Mutating an antibody against a thioesterase family protein

The target is a thioesterase family protein from Erysipelotrichaceae: MELYSVIYRTVEAENLAMVMKSGDLPVLATPQMIAWMEEASCKIAQTKEGYNTVGISMNVSHDAPSPLHARIRIVSHLLEVQGKIYTFEVSAYCGDTCIGKGVHKRAAVNRERFMAKLN

The starting antibody Fv, with each chain numbered sequentially: VH: EVQLVESGAEVVKPGASVKMSCKASGYTFTDYWMHWIKQTPGQGLEWIGAIKPGDGAFSYTQKFKVKATLTSDKSSSTAYMQLSSLTSEDSAVYFCARLYERFKNSGDYWGQGTSVTVSS VL: DIVMTQSPASLTVSLGQRATISCRASKSVIHLDDNYLHWYQQRPGQPPKLLIYLASKLASGVPARFNGSGSGTDFTLNIHPVEEEDAATYYCQHAHPPDYTFGSGTKLEIK

The two are predicted to dock like this:
Amino acid sequence: MELYSVIYRTVEAENLAMVMKSGDLPVLATPQMIAWMEEASCKIAQTKEGYNTVGISMNVSHDAPSPLHARIRIVSHLLEVQGKIYTFEVSAYCGDTCIGKGVHKRAAVNRERFMAKLN
Amino acid sequence: EVQLVESGAEVVKPGASVKMSCKASGYTFTDYWMHWIKQTPGQGLEWIGAIKPGDGAFSYTQKFKVKATLTSDKSSSTAYMQLSSLTSEDSAVYFCARLYERFKNSGDYWGQGTSVTVSS
Amino acid sequence: DIVMTQSPASLTVSLGQRATISCRASKSVIHLDDNYLHWYQQRPGQPPKLLIYLASKLASGVPARFNGSGSGTDFTLNIHPVEEEDAATYYCQHAHPPDYTFGSGTKLEIK
């Protein structure tokens, strides 16, 4: 089974590195690209009632800049589920150019137990 | 009442393509995966793939990744499957189904099946 | 990929007797403490219908004479007592993420 999620996002002013404080230039912020990769991964991180997945690692490169109003295609591919650990291959594109790629891991957690640890 | 109504039988020539539909009613179309399953006499059930309407999520069995294309139209609550480069091995009944999902803990619903016959 | 092996390919059972169908997965189908193993019934001329989910839970409207058991890799469907309406093909299916696979099927005939 080849399980994928594809989402499209447009670079808006709030997504720029200079606005997000992740750099000084008006280009897509690396953390915003990463957030979109995580969002795409969540759509295919199926668990069961009472559970959610939480991100535990993100190891990606941001290989090309993208300007304001660029349309970004984000792809997540669920490679494996072993125990509670989900492993995704993530990538992002502007047109035909791969602007970033890497590996993301998420863990399934019981919602109530997980949130109770914060109190 | 949940219903999945599939398009009618198709008789097509080798090398052609066919696009079949599955109209859903009685539930929120975009909340559930729509699955496609092939059944041939003597071969049982083969899972083809699934699509989550409006969500951009999809899945294919490796065997069908090139053969099948899954799409949906959320405005009409209709899922589609296109089969390309048809051969006699593609002659089968094709079901759409909303299968059991652990996250939703919900039952299953199946279409009536679309018969595809590839003949010269 | 997880391979599903189902046995027997067919069986014939007298009314009121027990039918036993086996399903084996090449790898464990346990995820978050649930067995992602389901059983389907398909009567002639009809689409399949979910019979048992998560190895042992009866789907809505399924009579108690159907019983699913097993864990991990080895699973069993029992039908007792067998009734005439049980003549059908039965499929096991795993849904352990990210995969879906059906077993080869077992045809049950009633004599």

All structures and binding outcomes here are computed predictions, not measurements.

Problem: Antibody residues carry H: for the heavy chain or L: for the light, and target residues have no prefix. What happens on changing L:proline 97 to tyrosine in CDR-L3?

Solution: Predicted affinity decreases sharply, so the starting design remains the baseline. L:Pro97 rests against Val81 in a target strand, whereas the tyrosine variant has no reliable pose. A large aromatic ring may not fit here, or the loop may need proline's rigidity.

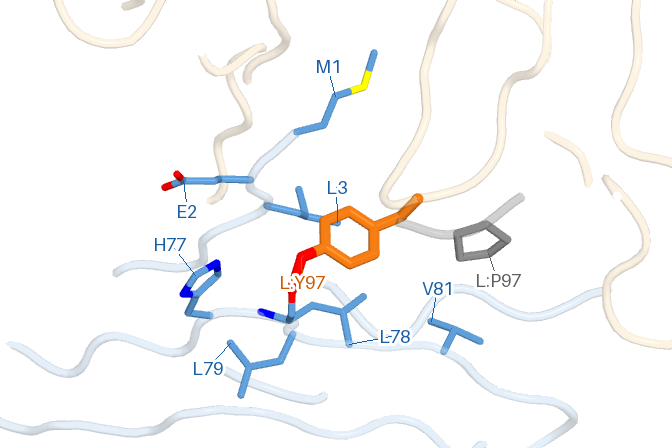
L:proline 97 to tyrosine near Leu3, Leu78 and Val81, with the old side chain gray, the new one orange and target residues blue. Throughout, dashed lines are the polar contacts of just the one model drawn; only those that persist from model to model count as bonds in the text.

Problem: What comes of changing H:alanine 57 to leucine in CDR-H2?

Solution: The modelled interface deteriorates greatly, and the mutation is dropped. H:Ala57 only grazes Tyr4, Ser5 and Ile44, and the leucine variant cannot be placed with confidence. The neighbours H:Gly56 and H:Phe58 form backbone hydrogen bonds with Val6 and Tyr4, a pairing that extra bulk might disturb.

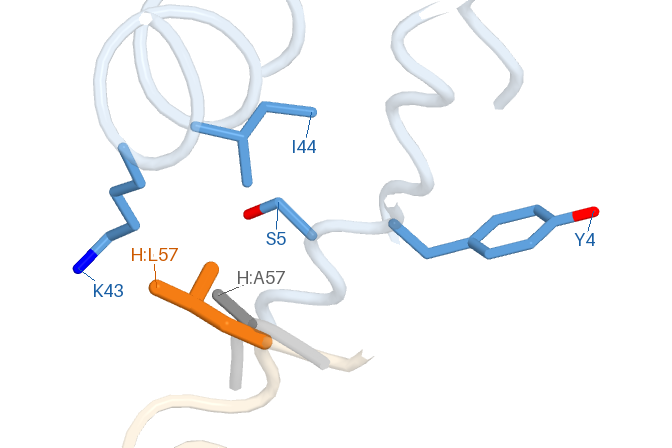
H:alanine 57 to leucine beside Tyr4, Ser5, Lys43 and Ile44.

Problem: How does the design respond to changing L:histidine 31 to asparagine in CDR-L1?

Solution: There is a large decrease in predicted affinity, and histidine stays. L:His31 hydrogen-bonds to the Gly83 backbone and to Tyr86, against which it also packs. The variant has no dependable pose. Asparagine can form hydrogen bonds too, but probably lacks the reach and ring surface this spot needs.

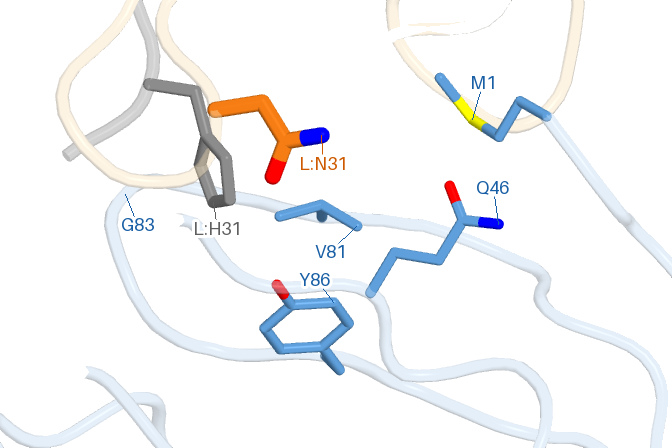
L:histidine 31 to asparagine near Val81, Gly83 and Tyr86.

Problem: What is the effect of changing H:arginine 102 to leucine in CDR-H3?

Solution: Predicted affinity is essentially unchanged, and the baseline stands. H:Arg102 lies against Lys48 in a target loop, bringing positive charges close together. Leucine keeps the packing without the charge, so relieving that repulsion appears insufficient by itself.

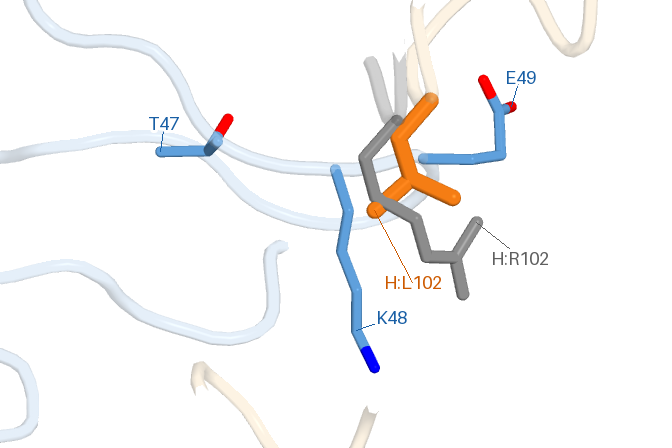
H:arginine 102 to leucine beside Thr47, Lys48 and Glu49.

Problem: What follows from changing L:aspartate 99 to isoleucine in CDR-L3?

Solution: The modelled interface deteriorates, and the mutation is set aside. Both side chains pack against Met1. Elsewhere H:Lys65 gains a salt bridge with Glu2, but H:Trp33 loses its packing on Leu3, H:Trp47 loses Met1, and L:His31 loses its bond to the Gly83 backbone. Although isoleucine seems a natural partner for methionine, its branched shape may shift the surrounding interface.

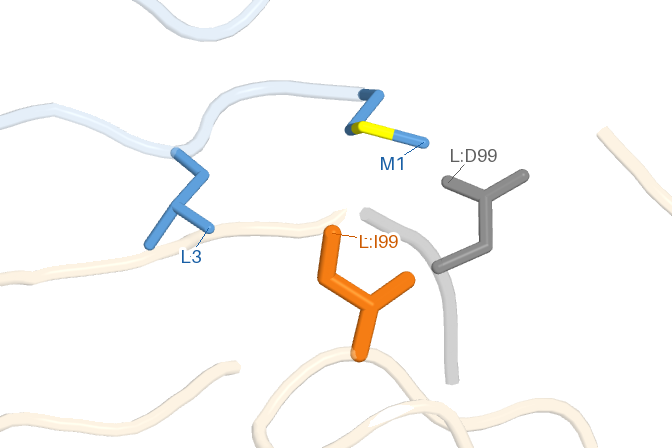
L:aspartate 99 to isoleucine near Met1 and Leu3.

Problem: What if one step combines H:alanine 57 to leucine with L:proline 97 to tyrosine?

Solution: Predicted affinity decreases steeply, and neither is kept. No credible pose emerges to replace the light contacts of H:Ala57 or the packing of L:Pro97 on Val81. Each mutation is damaging alone, and there is no sign that one compensates for the other.

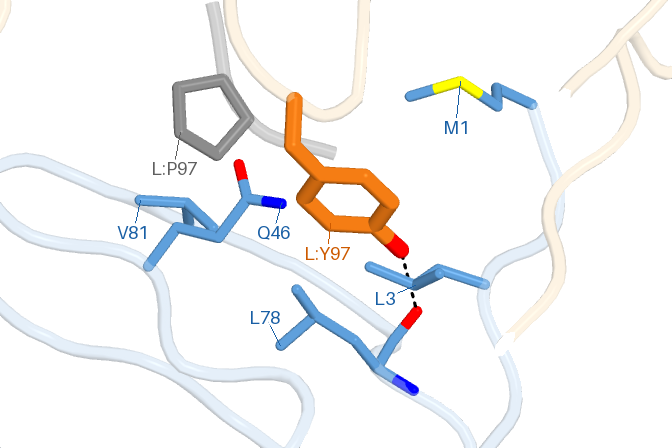
L:proline 97 to tyrosine near Met1, Leu3, Leu78 and Val81.

Problem: How does the design fare on changing L:histidine 31 to glycine?

Solution: The modelled interface deteriorates severely, leaving the baseline as it is. Glycine has no side chain to reach Gly83 or Tyr86, and the variant's placement is uncertain. Taken with the asparagine result, this suggests that the histidine ring matters, supplying both polar atoms and a flat packing surface.

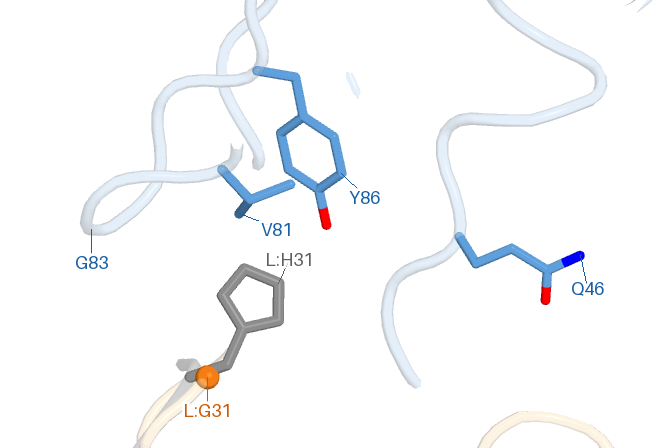
L:histidine 31 to glycine, laid onto the earlier design's pose near Val81, Gly83 and Tyr86.

Problem: What happens on changing L:proline 98 to leucine in CDR-L3?

Solution: Predicted affinity increases, and this variant becomes the baseline. Proline packs against Leu3 and Leu78, while leucine packs against Leu78 and Glu80. Its longer nonpolar side chain plausibly covers this strand surface better. Nearby, L:His31 takes over Val81 from L:Pro97 and loses its hydrogen bond to Tyr86. H:Arg102 also gains a backbone hydrogen bond with Glu49, so the benefit may not be purely local.

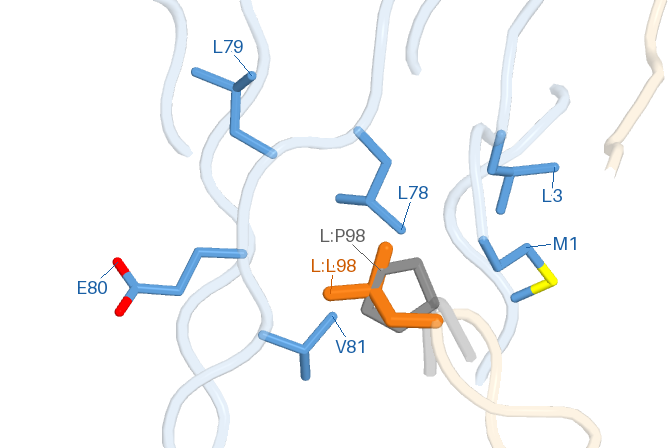
L:proline 98 to leucine near Leu3, Leu78, Glu80 and Val81.

Problem: With L:Leu98 in place, what comes of changing L:proline 97 to tyrosine?

Solution: A large decrease in predicted affinity follows, and proline stays. In this baseline L:Pro97 merely brushes Met1, Leu3, Gln46 and Leu78, yet tyrosine again leaves no trustworthy pose. Proline's value therefore seems to lie in its compactness or its hold on the loop's shape, more than in direct packing.

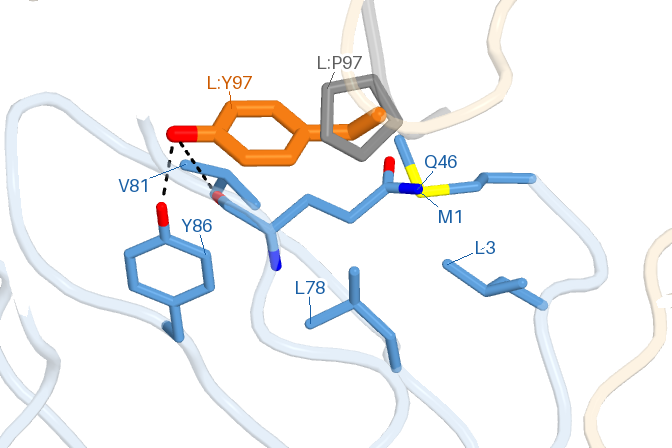
L:proline 97 to tyrosine near Met1, Leu3, Gln46 and Leu78.

Problem: On the same baseline, what is the effect of changing H:alanine 57 to leucine?

Solution: The modelled interface deteriorates, though less drastically than before, and alanine is retained. Leucine packs against Ser5 and Lys43, which alanine only skims. H:Phe103 gains Gln46, L:Leu32 gains Tyr51, and L:His31 recovers its bond to Tyr86. However, the H:Arg102 backbone bond with Glu49 goes, as does the packing of L:His31 on Val81 and L:Leu32 on Lys48. The added bulk may nudge the antibody into a poorer fit.

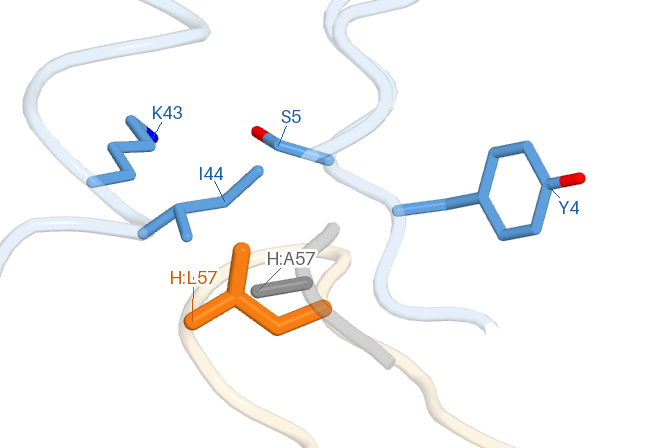
H:alanine 57 to leucine beside Tyr4, Ser5, Lys43 and Ile44.

Problem: What results from pairing H:serine 59 to phenylalanine in CDR-H2 with L:aspartate 34 to tyrosine in CDR-L1?

Solution: Predicted affinity decreases greatly, and both are discarded. In the baseline, H:Ser59 packs against Leu3 and L:Asp34 forms a salt bridge with Lys48. The variant has no reliable pose. Phenylalanine could crowd the target strand, and tyrosine removes the charge that complements Lys48, but this step cannot apportion the loss.

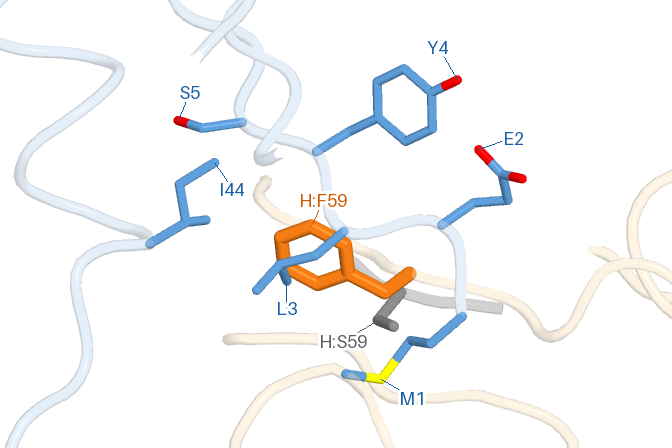
H:serine 59 to phenylalanine, laid onto the earlier design's pose near Glu2, Leu3 and Tyr4.

Problem: What happens on changing H:arginine 102 to serine?

Solution: The modelled interface improves, making this the new baseline. Serine gives up the packing and like-charge encounter with Lys48, keeps the backbone bond with Glu49, and adds a hydrogen bond to the Thr47 backbone. L:Leu32 also gains packing on Tyr51. Leucine removed the charge without benefit, albeit on an earlier baseline, so serine's small size and hydrogen bonding are the likelier explanation.

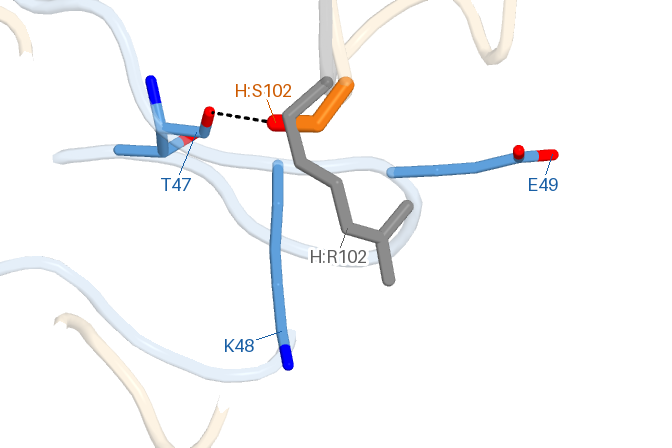
H:arginine 102 to serine beside Thr47, Lys48 and Glu49.

Problem: What comes of combining H:serine 59 to alanine with L:aspartate 99 to serine?

Solution: Predicted affinity increases, and both mutations join the baseline. H:Ala59 keeps the packing on Leu3 but lacks the hydrogen bond that serine makes to the Glu2 backbone in the preceding design. L:Ser99, like the aspartate it replaces, makes only glancing contact with Met1. These contacts do not explain the gain, and neither mutation can be credited alone.

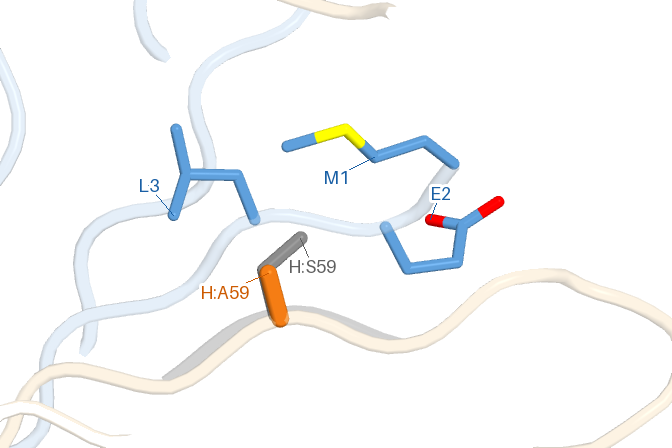
H:serine 59 to alanine near Met1, Glu2 and Leu3.

Problem: How does the design respond to changing H:tryptophan 33 to arginine in CDR-H1?

Solution: The modelled interface deteriorates, so tryptophan remains. H:Trp33 packs against Leu3 and Gln46, while arginine keeps only Gln46. H:Ala59 picks up Met1, which evidently does not compensate. A flexible, charged side chain is probably a poorer cover for nonpolar Leu3 than the broad indole ring.

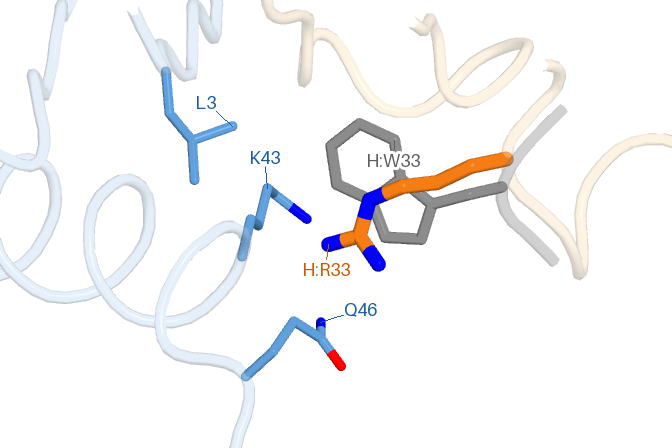
H:tryptophan 33 to arginine near Leu3, Lys43 and Gln46.

Problem: What follows from changing H:tryptophan 33 to tyrosine together with L:leucine 98 to glutamine?

Solution: Predicted affinity decreases, and the baseline holds. Tyrosine only skims Leu3 and Gln46, where tryptophan packs. L:Leu98, which in this baseline covers Leu3, Leu78 and Glu80, gives way to a glutamine that packs on Glu80 and Val81 and hydrogen-bonds to the Leu79 and Val81 backbones. H:Lys65 gains a bond to Tyr4, and L:His96 one to the Gln46 backbone. The new hydrogen bonds apparently fail to repay the lost nonpolar packing, though either mutation could be responsible.

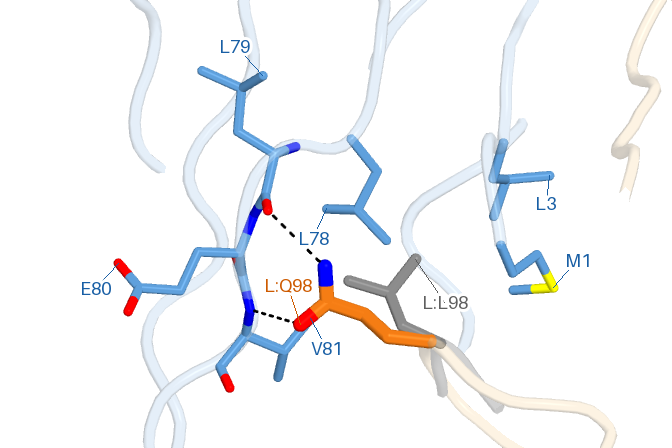
L:leucine 98 to glutamine near Leu3, Leu78, Leu79, Glu80 and Val81.

The best design overall carries H:serine 59 to alanine, H:arginine 102 to serine, L:proline 98 to leucine and L:aspartate 99 to serine. Its interface is confidently modelled, and its predicted affinity is far higher than at the start.

Its sequence is: VH: EVQLVESGAEVVKPGASVKMSCKASGYTFTDYWMHWIKQTPGQGLEWIGAIKPGDGAFAYTQKFKVKATLTSDKSSSTAYMQLSSLTSEDSAVYFCARLYESFKNSGDYWGQGTSVTVSS VL: DIVMTQSPASLTVSLGQRATISCRASKSVIHLDDNYLHWYQQRPGQPPKLLIYLASKLASGVPARFNGSGSGTDFTLNIHPVEEEDAATYYCQHAHPLSYTFGSGTKLEIK

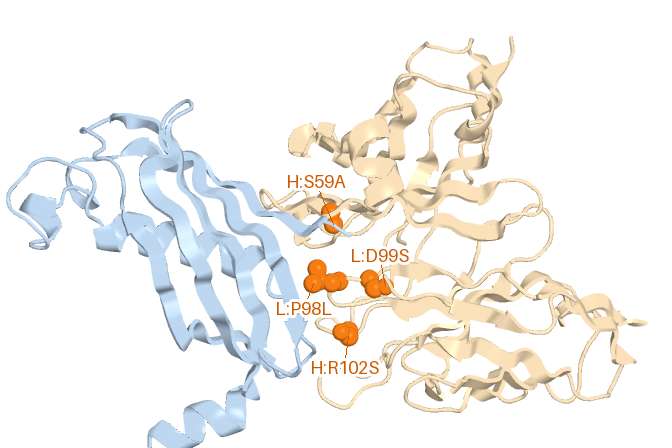
The whole final complex, with the target pale blue, the antibody pale orange and the side chains that differ from the start as orange spheres.

For this target, the predictions favor nonpolar cover over Leu3 and Leu78, supplied by a broad aromatic ring at H:Trp33 and an aliphatic side chain at L:Leu98. Alongside, H:Gly56, H:Phe58 and H:Tyr60 pair through their backbones with Val6, Tyr4 and Glu2, and small residues are preferred between them at H:57 and H:59. H:Trp47 and L:Tyr100 pack against Met1, with a small serine at L:99 favored in combination with H:Ala59.

At the loop around Thr47 and Lys48, the predictions favor a small hydrogen-bonding residue at H:102. The best design also keeps packing there from H:Phe103, L:Leu32 and L:His96, and acidic partners for the lysines, L:Asp34 for Lys48 and H:Asp55 for Lys43, although none of these is tested alone. Histidine is preferred at L:31 beside Tyr86, and proline at L:97 beside Val81.

The predictions argue against added bulk at H:57 or L:97, isoleucine at L:99, shrinking L:His31, and trading the nonpolar cover of Leu3 and Leu78 for charge or extra hydrogen bonds.